Shaping a nanobody against a Sinobaca protein-tyrosine-phosphatase

The target is a protein-tyrosine-phosphatase from Sinobaca, or possibly one domain of it, and the binder is a nanobody of 125 residues.

Target sequence: MKTHVLFVCLGNICRSPIAEAVFRSCAAAENLENAVKIESCGLGDWHIGRPPHEKTLEVLNEHQINTSELKASLFDKTKVSKDTYIIVMDDENEQTVRSLISPDSVKAVHKLLDFHPEIQTGTDVPDPYFSGDFSGVYDMIEQSCKPLLNWVRKREGL

Starting nanobody: QVQLVESGGGVVQTGDSLMLSCTVSGHTVSDYTMGWFRQTPRKQREFVAAIGGLSGMTIYGNSVKGRFTVSRDNAKNMVYLRMNSLKPEDTAVYFCAVKEDYGGNLLDYDDWDYWGQGTQVTVSS

Co-folded model of the target and the binder:
């Protein structure tokens, strides 16, 4: 019965690793890193077993965020449960996840930026893999992680 | 030995559709990431599309997303690229490729392991 937060993007080398690492840092700062299982994964299998993109590592290191345990993995529906909050990066991620699981098999499915304090609900985290804007993506994700943690804490009584 | 043979290229008009095929031997297409690149004279190969072996998920270069579809037929061990709404800018030699591992950069042609000989697509205005 351990609360599980699973960040999902397409490749698991750019967006969801940032979310995992920053969220873990937020949880550690509040002594919650052992109360919440924090992971990320990808919907595509192109990078399984790889560390994040070099620019992802760059931006995380610039902000003093630990990257040593980040490793790409494929979404596995047998490893989610009713304790799992699935946090996706964009509409395509959401539609794919919902096609792979039944609605009642997890606690919730939400887009990360729905937790951003200033960005309109329903906005996607853009994929920096093609755009090259890793710093902008970091800022969006970073500002969403603490509100997300507070929301999970309230729902789970942590 | 891994071999990839492209077919289906040709000369078409702006707005037409075309489907390229890639026959693969020596590897099972569902075990590996398969992809398409294209090359115009005096330029490096440009990533077009890929399909993941295990997941079956597809990814597209920005210039072709919404117009091109990569797919595969596991029984025939073939990979396809359906190209719709073709533009003169799509004129290129198209290459099928295999990426054997998860290393490197999907967009970097140097990180792909086996290549076909290419098939020419020419889009007339």
């Amino acid at each position: 019965m351990k609360t599980h937060v699973l960040f999902v993007c397409l490749g698991n080398i750019c967006r969801s690793p940032i979310a995992e690492a920053v969220f873990r840092s937020c949880a550690a700062a509040e002594n919650l890193e052992n109360a919440v299982k924090i992971e990320s994964c990808g919907l595509g299998d192109w990078h399984i077993g790889r560390p994040p993109h070099e620019k992802t590592l760059e931006v995380l290191n610039e902000h003093q965020i630990n990257t040593s345990e980040l490793k790409a993995s494929l979404f596995d529906k047998t490893k989610v449960s009713k304790d799992t909050y699935i946090i996706v990066m964009d509409d395509e991620n959401e539609q794919t996840v919902r096609s792979l699981i039944s609605p009642d098999s997890v606690k919730a499915v939400h887009k990360l930026l729905d937790f951003h304090p200033e960005i309109q609900t329903g906005t996607d985290v853009p994929d920096p893999y093609f755009s090259g804007d890793f710093s902008g993506v970091y800022d969006m994700i970073e500002q969403s992680c603490k509100p997300l943690l507070n929301w999970v804490r309230k729902r789970e009584g942590l | 030995q891994v071999q990839l043979v492209e077919s289906g290229g040709g000369v078409v008009q702006t707005g037409d559709s075309l489907m390229l095929s890639c026959t693969v031997s020596g590897h099972t297409v569902s075990d590996y990431t398969m992809g398409w690149f294209r090359q115009t004279p005096r330029k490096q190969r440009e990533f077009v599309a890929a399909i993941g072996g295990l997941s079956g998920m597809t990814i597209y270069g920005n210039s072709v997303k919404g117009r091109f579809t990569v797919s595969r037929d596991n029984a025939k061990n073939m990979v396809y690229l359906r190209m719709n709404s073709l533009k003169p800018e799509d004129t290129a030699v198209y290459f099928c490729a295999v990426k054997e591992d998860y290393g490197g950069n999907l967009l970097d042609y140097d990180d792909w392991d086996y290549w076909g000989q290419g098939t020419q697509v020419t889009v007339s205005s």

The site centers on a target loop running from L43 to I48, which presents the acidic D45 beside the aromatic W46 and H47. It extends to the loop residues L10 and L74 and to the helical E92, Y129 and F130. At the outset, the nanobody's CDR2 hydrogen-bonds to D45, while its CDR3 reaches from the same loop across to Y129 and F130. Numbering is sequential along each chain and follows no antibody scheme.

However plausible they seem, all the structures and binding effects here are predicted, not measured. Each variant is compared with the reference, the best design up to that point, and every swap is in the nanobody.

The first variant is T58G/N105D. T58 in CDR2 only grazes the target's W46, and N105 in CDR3 hydrogen-bonds to the target's Y129. The calculation favors the pair, which becomes the reference. D105 keeps the bond, and G58 lies lightly against the target's L10 and W46. Nearby, the nanobody's G104 gains a backbone hydrogen bond to the target's R50, and its L106 packs against H47. CDR3 may be settling more closely, though neither swap can be credited alone.

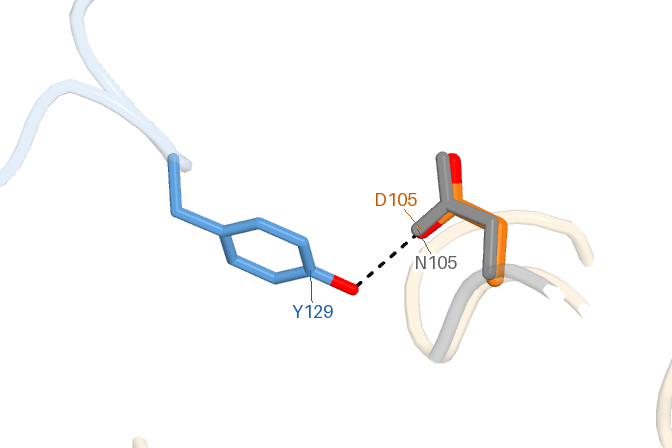
N105D beside the target's Y129, with the old side chain in gray, the new one in orange and target residues in blue. Dashes in these pictures mark polar contacts in a single prediction; the text counts only contacts that most of the models share.

T33V replaces a CDR1 threonine that rests against the target's W46. This swap is expected to hurt. Valine still packs there, and the nanobody's M57 adds a contact with the target's T96, so no lost contact explains the result. Since the two side chains are similar in shape, the threonine hydroxyl may suit this spot beside the polar D45 of the target.

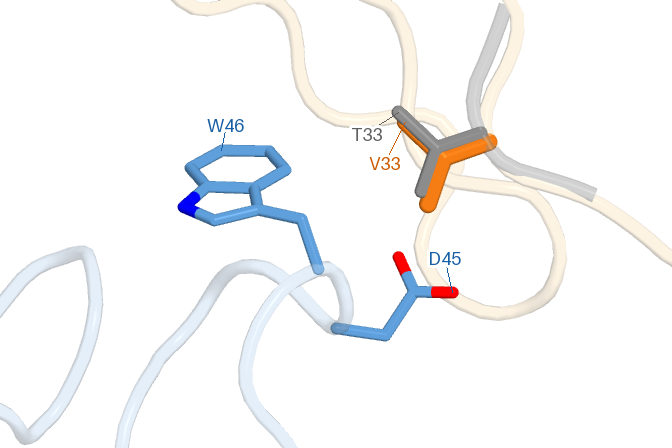
T33V with the target's D45 and W46.

Y102K alters a CDR3 tyrosine that lies across the target's D45, W46, H47 and I48. The calculation shows no clear preference, and the reference stays. Lysine packs against W46 and H47 and hydrogen-bonds to the backbone of D45, while its own backbone bonds to H47. These bonds may offset the missing ring and the loss of packing elsewhere, between the nanobody's F47 and N62 and the target's F130, and between its S55 and the target's G44.

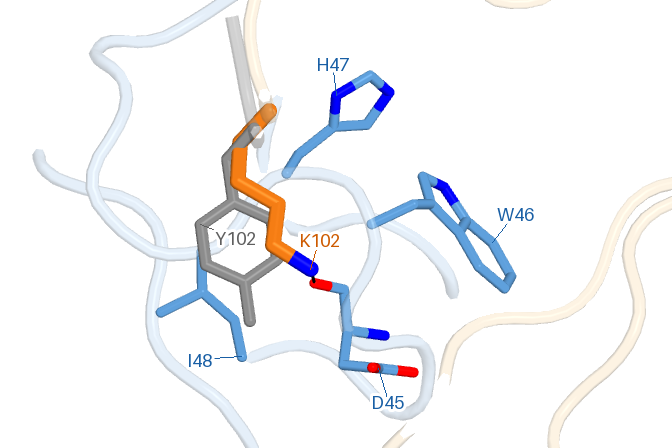
Y102K with the target's D45, W46, H47 and I48.

Y102R/W112Y changes the same tyrosine along with W112, a CDR3 residue with no lasting target contact. The combination is disfavored by the calculation. Arginine only skims the target's D45 to I48 and R50, and Y112 remains out of contact. Losing the tyrosine's packing without gaining the lysine's hydrogen bonds is a plausible cause, although an effect of W112Y on the loop's shape cannot be excluded.

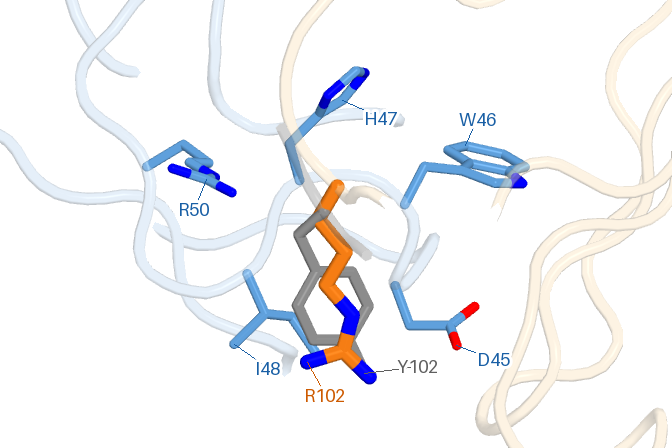
Y102R with the target's D45 to I48 and R50.

In I51T/L106F, the CDR2 isoleucine being replaced hardly reaches the target's W46, whereas the CDR3 leucine packs against W46 and H47 and bonds to Y129 through its backbone. Together the swaps are expected to hurt badly. No reliable binding arrangement emerges, so there are no new contacts to interpret. Phenylalanine may be too bulky among the target's rings, or threonine may weaken the support beneath CDR2.

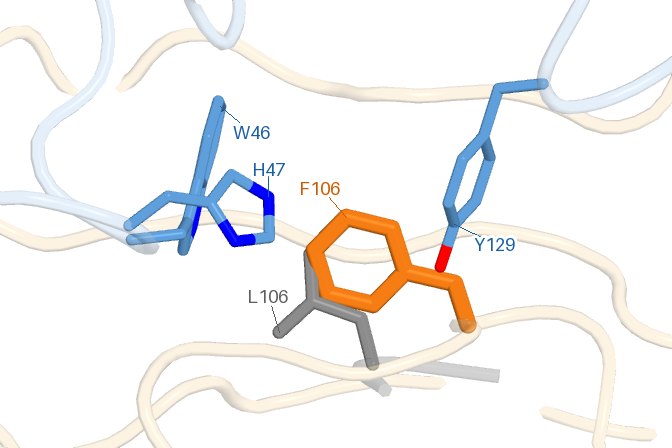
L106F with the target's W46, H47 and Y129.

G52S/L54F changes two CDR2 positions. G52 sits just within reach of the target's D45 and W46, and L54 packs against D45 and bonds to it through the backbone. The calculation strongly disfavors this variant. Yet contacts are added: S52 bonds to D45 and packs against W46, while F54 keeps the leucine's interactions and also reaches the target's L74, F75 and L100. Meanwhile the nanobody's G53 loses its backbone bond to D45, its S55 shifts from the target's G44 toward L43, and its F47 leaves F130. The extra bulk seems to displace a well-seated loop, though either swap could be responsible.

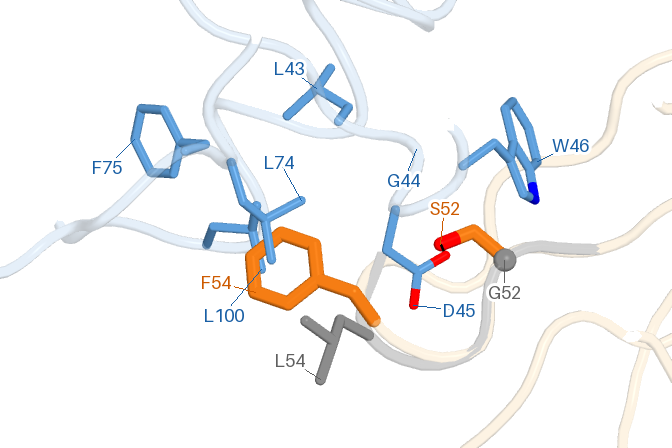
G52S/L54F, with the old binder laid onto the new pose, near the target's L43 to W46, L74, F75 and L100.

Y102S puts a small side chain in place of the CDR3 tyrosine spanning the target's D45 to I48. It is expected to hurt binding. Serine packs against H47 and bonds to the backbone of I48, but no longer covers D45 or W46. One hydrogen bond apparently cannot repay that much lost surface.

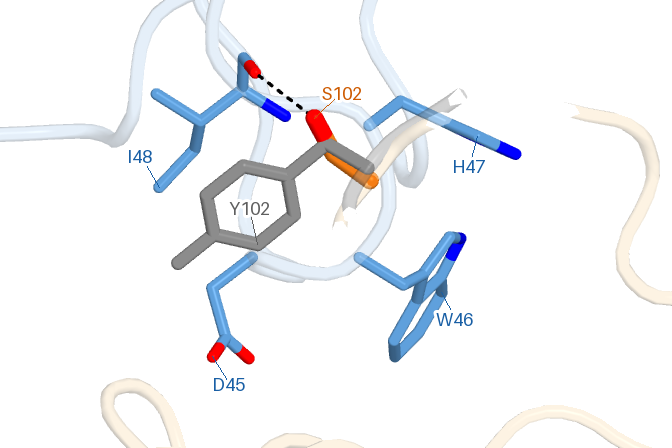
Y102S with the target's D45, W46, H47 and I48.

D105G/L107F concerns the part of CDR3 where D105 hydrogen-bonds to the target's Y129 and L107 packs against Y129 and F130. This pair is disfavored by the calculation. Glycine gives up the bond and merely brushes the target's R50. F107 meets the same two rings as leucine, while the nanobody's F47 loses touch with F130. The missing bond and crowding by the larger ring are both possible explanations.

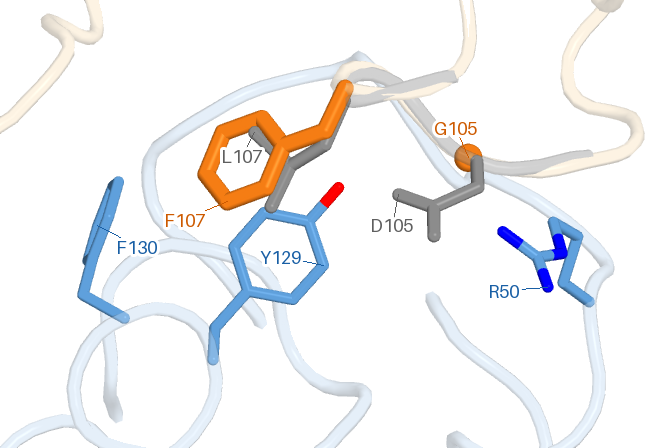
D105G/L107F with the target's R50, Y129 and F130.

G52T changes only the CDR2 glycine that lies close to the target's D45 and W46. The swap is expected to hurt severely, and the complex can no longer be modelled with confidence. Taken with the serine-containing variant, this suggests that the position has little room for a side chain, or needs a backbone shape that glycine adopts most easily.

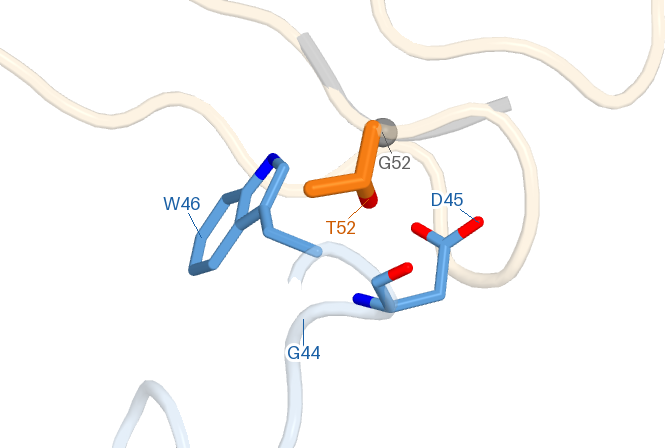
G52T, laid onto the earlier design's pose, with the target's G44, D45 and W46.

Y102W enlarges the CDR3 ring that covers the target's D45 to I48. The calculation disfavors it. Tryptophan packs against W46, H47 and I48 and bonds to the backbone of D45, but no longer packs against D45; the nanobody's M57 also reaches the target's T96. These contacts do not clearly account for the outcome, though the larger, rigid ring may fit less comfortably than tyrosine or flexible lysine.

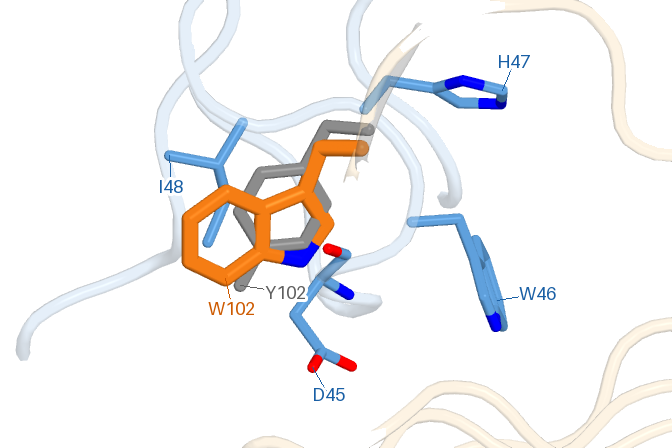
Y102W with the target's D45, W46, H47 and I48.

S55T adds a methyl group to a CDR2 serine that packs against the target's G44 and D45 and hydrogen-bonds to D45 through both backbone and side chain. It is expected to help, and this variant becomes the reference. Threonine keeps both bonds and packs against D45 and the target's L74, in place of G44, while the nanobody's M57 gains a contact with the target's L10. The likely benefit is added nonpolar contact with the hydroxyl preserved.

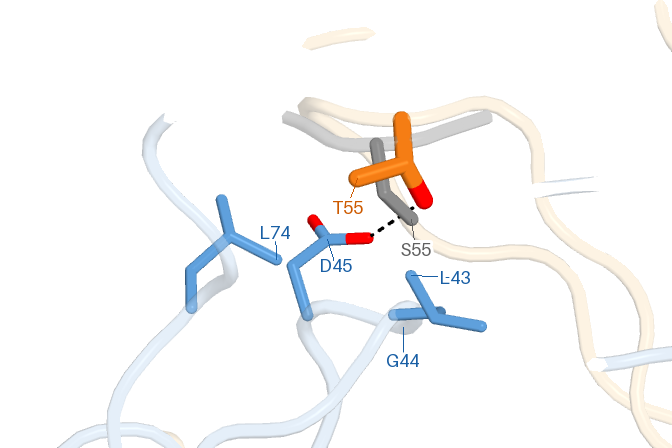
S55T with the target's L43, G44, D45 and L74.

K99F replaces a CDR3 lysine that makes no persistent contact with the target. The swap is favored by the calculation and joins the reference. Phenylalanine packs against the target's H47, the nanobody's G104 gains a backbone bond to that histidine, and its T55 picks up the target's G44. Contacts from the nanobody's M57 to L10 and from its Y102 to I48 are lost. A nonpolar ring probably gives H47 a surface to rest on and helps position the neighboring CDR3 backbone.

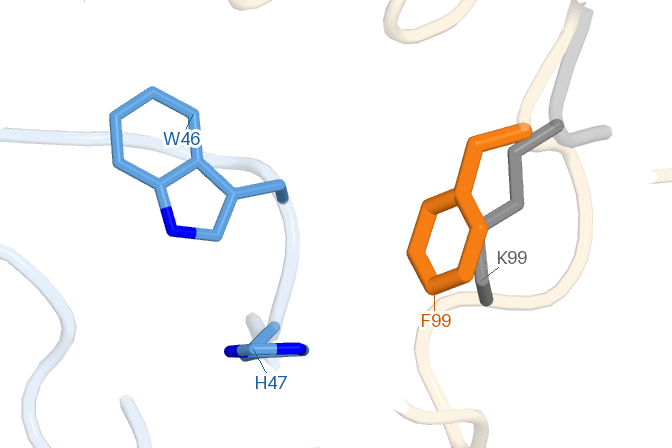
K99F with the target's W46 and H47.

G103S gives a side chain to a CDR3 glycine that is only marginally in touch with the target's R50. It is expected to neither help nor hurt appreciably, and is not retained. Serine is just as loosely associated with R50, although the nanobody's F99 no longer packs against the target's H47. This peripheral position seems to tolerate a small side chain without profiting from it.

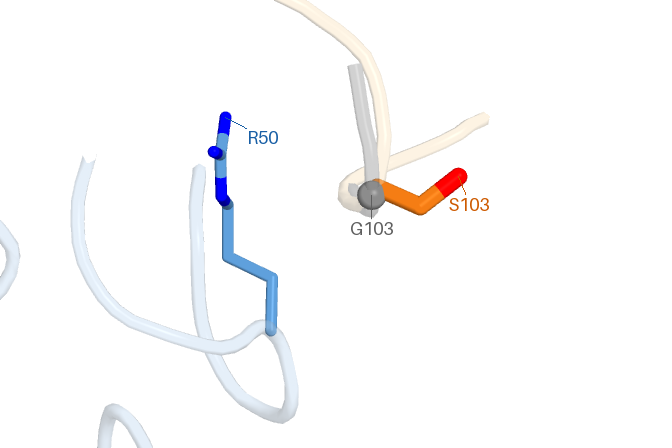
G103S with the target's R50.

M57E introduces a charge at a CDR2 methionine lying against the target's L43, G44, W46 and T96. The calculation disfavors the change. Glutamate keeps the first three contacts and exchanges T96 for L10, while the nanobody's F99 and L106 lose their packing against H47 and Y129, respectively. Placing a carboxylate on this largely nonpolar patch probably costs water contacts that the target does not replace.

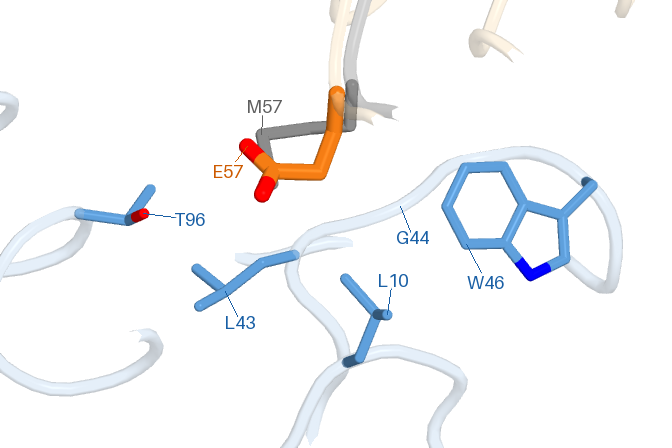
M57E with the target's L10, L43, G44, W46 and T96.

F99Y adds a hydroxyl to the CDR3 ring that rests against the target's H47. This is expected to hurt. Tyrosine makes only glancing contact with W46 and H47, the nanobody's Y102 stops packing against D45 and H47, and its G104 loses the backbone bond to H47. The hydroxyl may not be accommodated, pushing the ring and adjacent loop out of place.

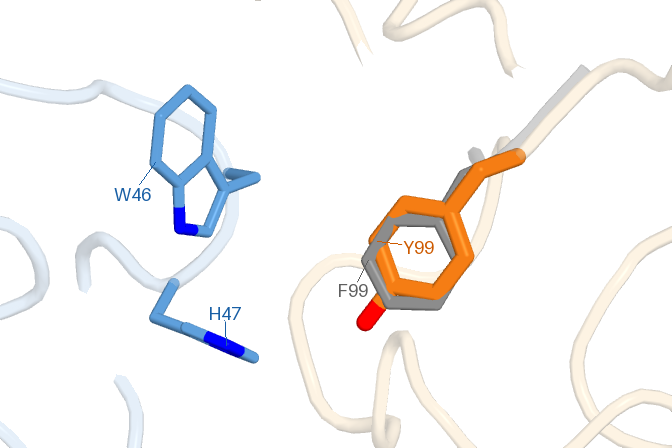
F99Y with the target's W46 and H47.

T55I replaces the CDR2 threonine that packs against the target's G44, D45 and L74 and hydrogen-bonds to D45 by backbone and side chain. It is heavily disfavored by the calculation, which yields no dependable placement for the nanobody. Isoleucine is larger and lacks the hydroxyl shared by serine and threonine, so it may both crowd D45 and deprive it of a partner.

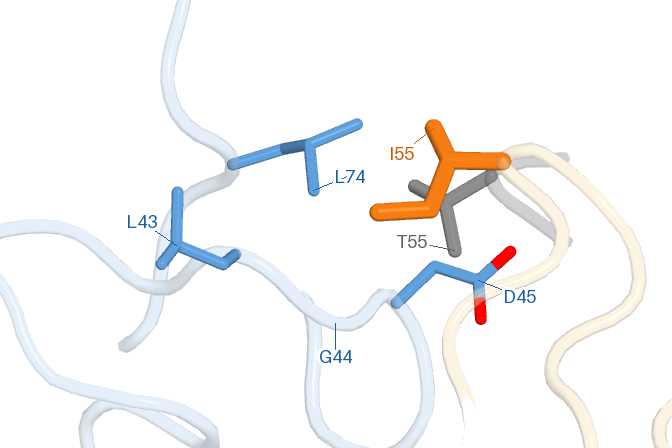
T55I with the target's L43, G44, D45 and L74.

The best design overall is the reference carrying S55T/T58G/K99F/N105D. The calculation favors it by a wide margin over the starting nanobody and models its interface with confidence.

Final nanobody: QVQLVESGGGVVQTGDSLMLSCTVSGHTVSDYTMGWFRQTPRKQREFVAAIGGLTGMGIYGNSVKGRFTVSRDNAKNMVYLRMNSLKPEDTAVYFCAVFEDYGGDLLDYDDWDYWGQGTQVTVSS

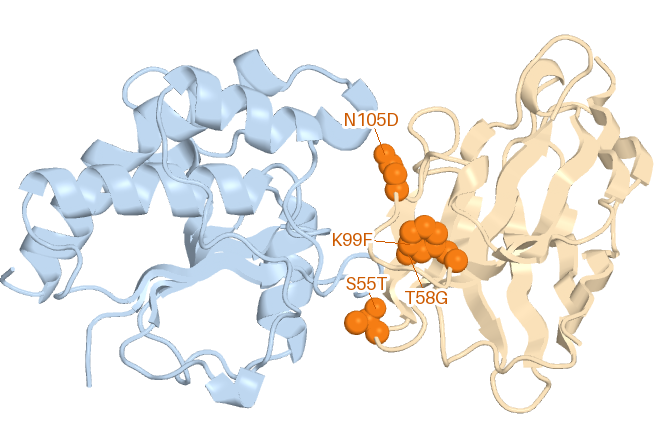
The whole final complex, with the target in pale blue, the nanobody in pale orange and the side chains that differ from the start as orange spheres.

The predictions favor a binder that surrounds the target's D45 with hydrogen bonds and covers the nearby rings with closely fitted side chains. In the nanobody's CDR2, this means backbone bonds from positions 53 to 55, glycine at 52 and a small hydroxyl-bearing residue at 55, preferably threonine. The nanobody's T33, M57 and I59 cover the target's W46, with threonine preferred to valine at 33 and methionine to glutamate at 57. In CDR3, the target's H47 is best served by phenylalanine at 99 and tyrosine at 102, where lysine does about as well. The nanobody's D105, L106 and L107 hold the target's Y129, with L107 also covering F130. From the framework, F47 and N62 add packing against F130, and K65 forms a salt bridge with the target's E92, though none was varied.

The predictions argue against a side chain at nanobody position 52, isoleucine at 55, a negative charge at 57, tyrosine at 99, and serine or tryptophan at 102. Phenylalanine in place of the leucines at 54, 106 and 107 also calls for caution, although each appears only in a paired swap. On this surface, added bulk is favored only where it leaves the hydrogen bonds to the target's D45 and H47 undisturbed.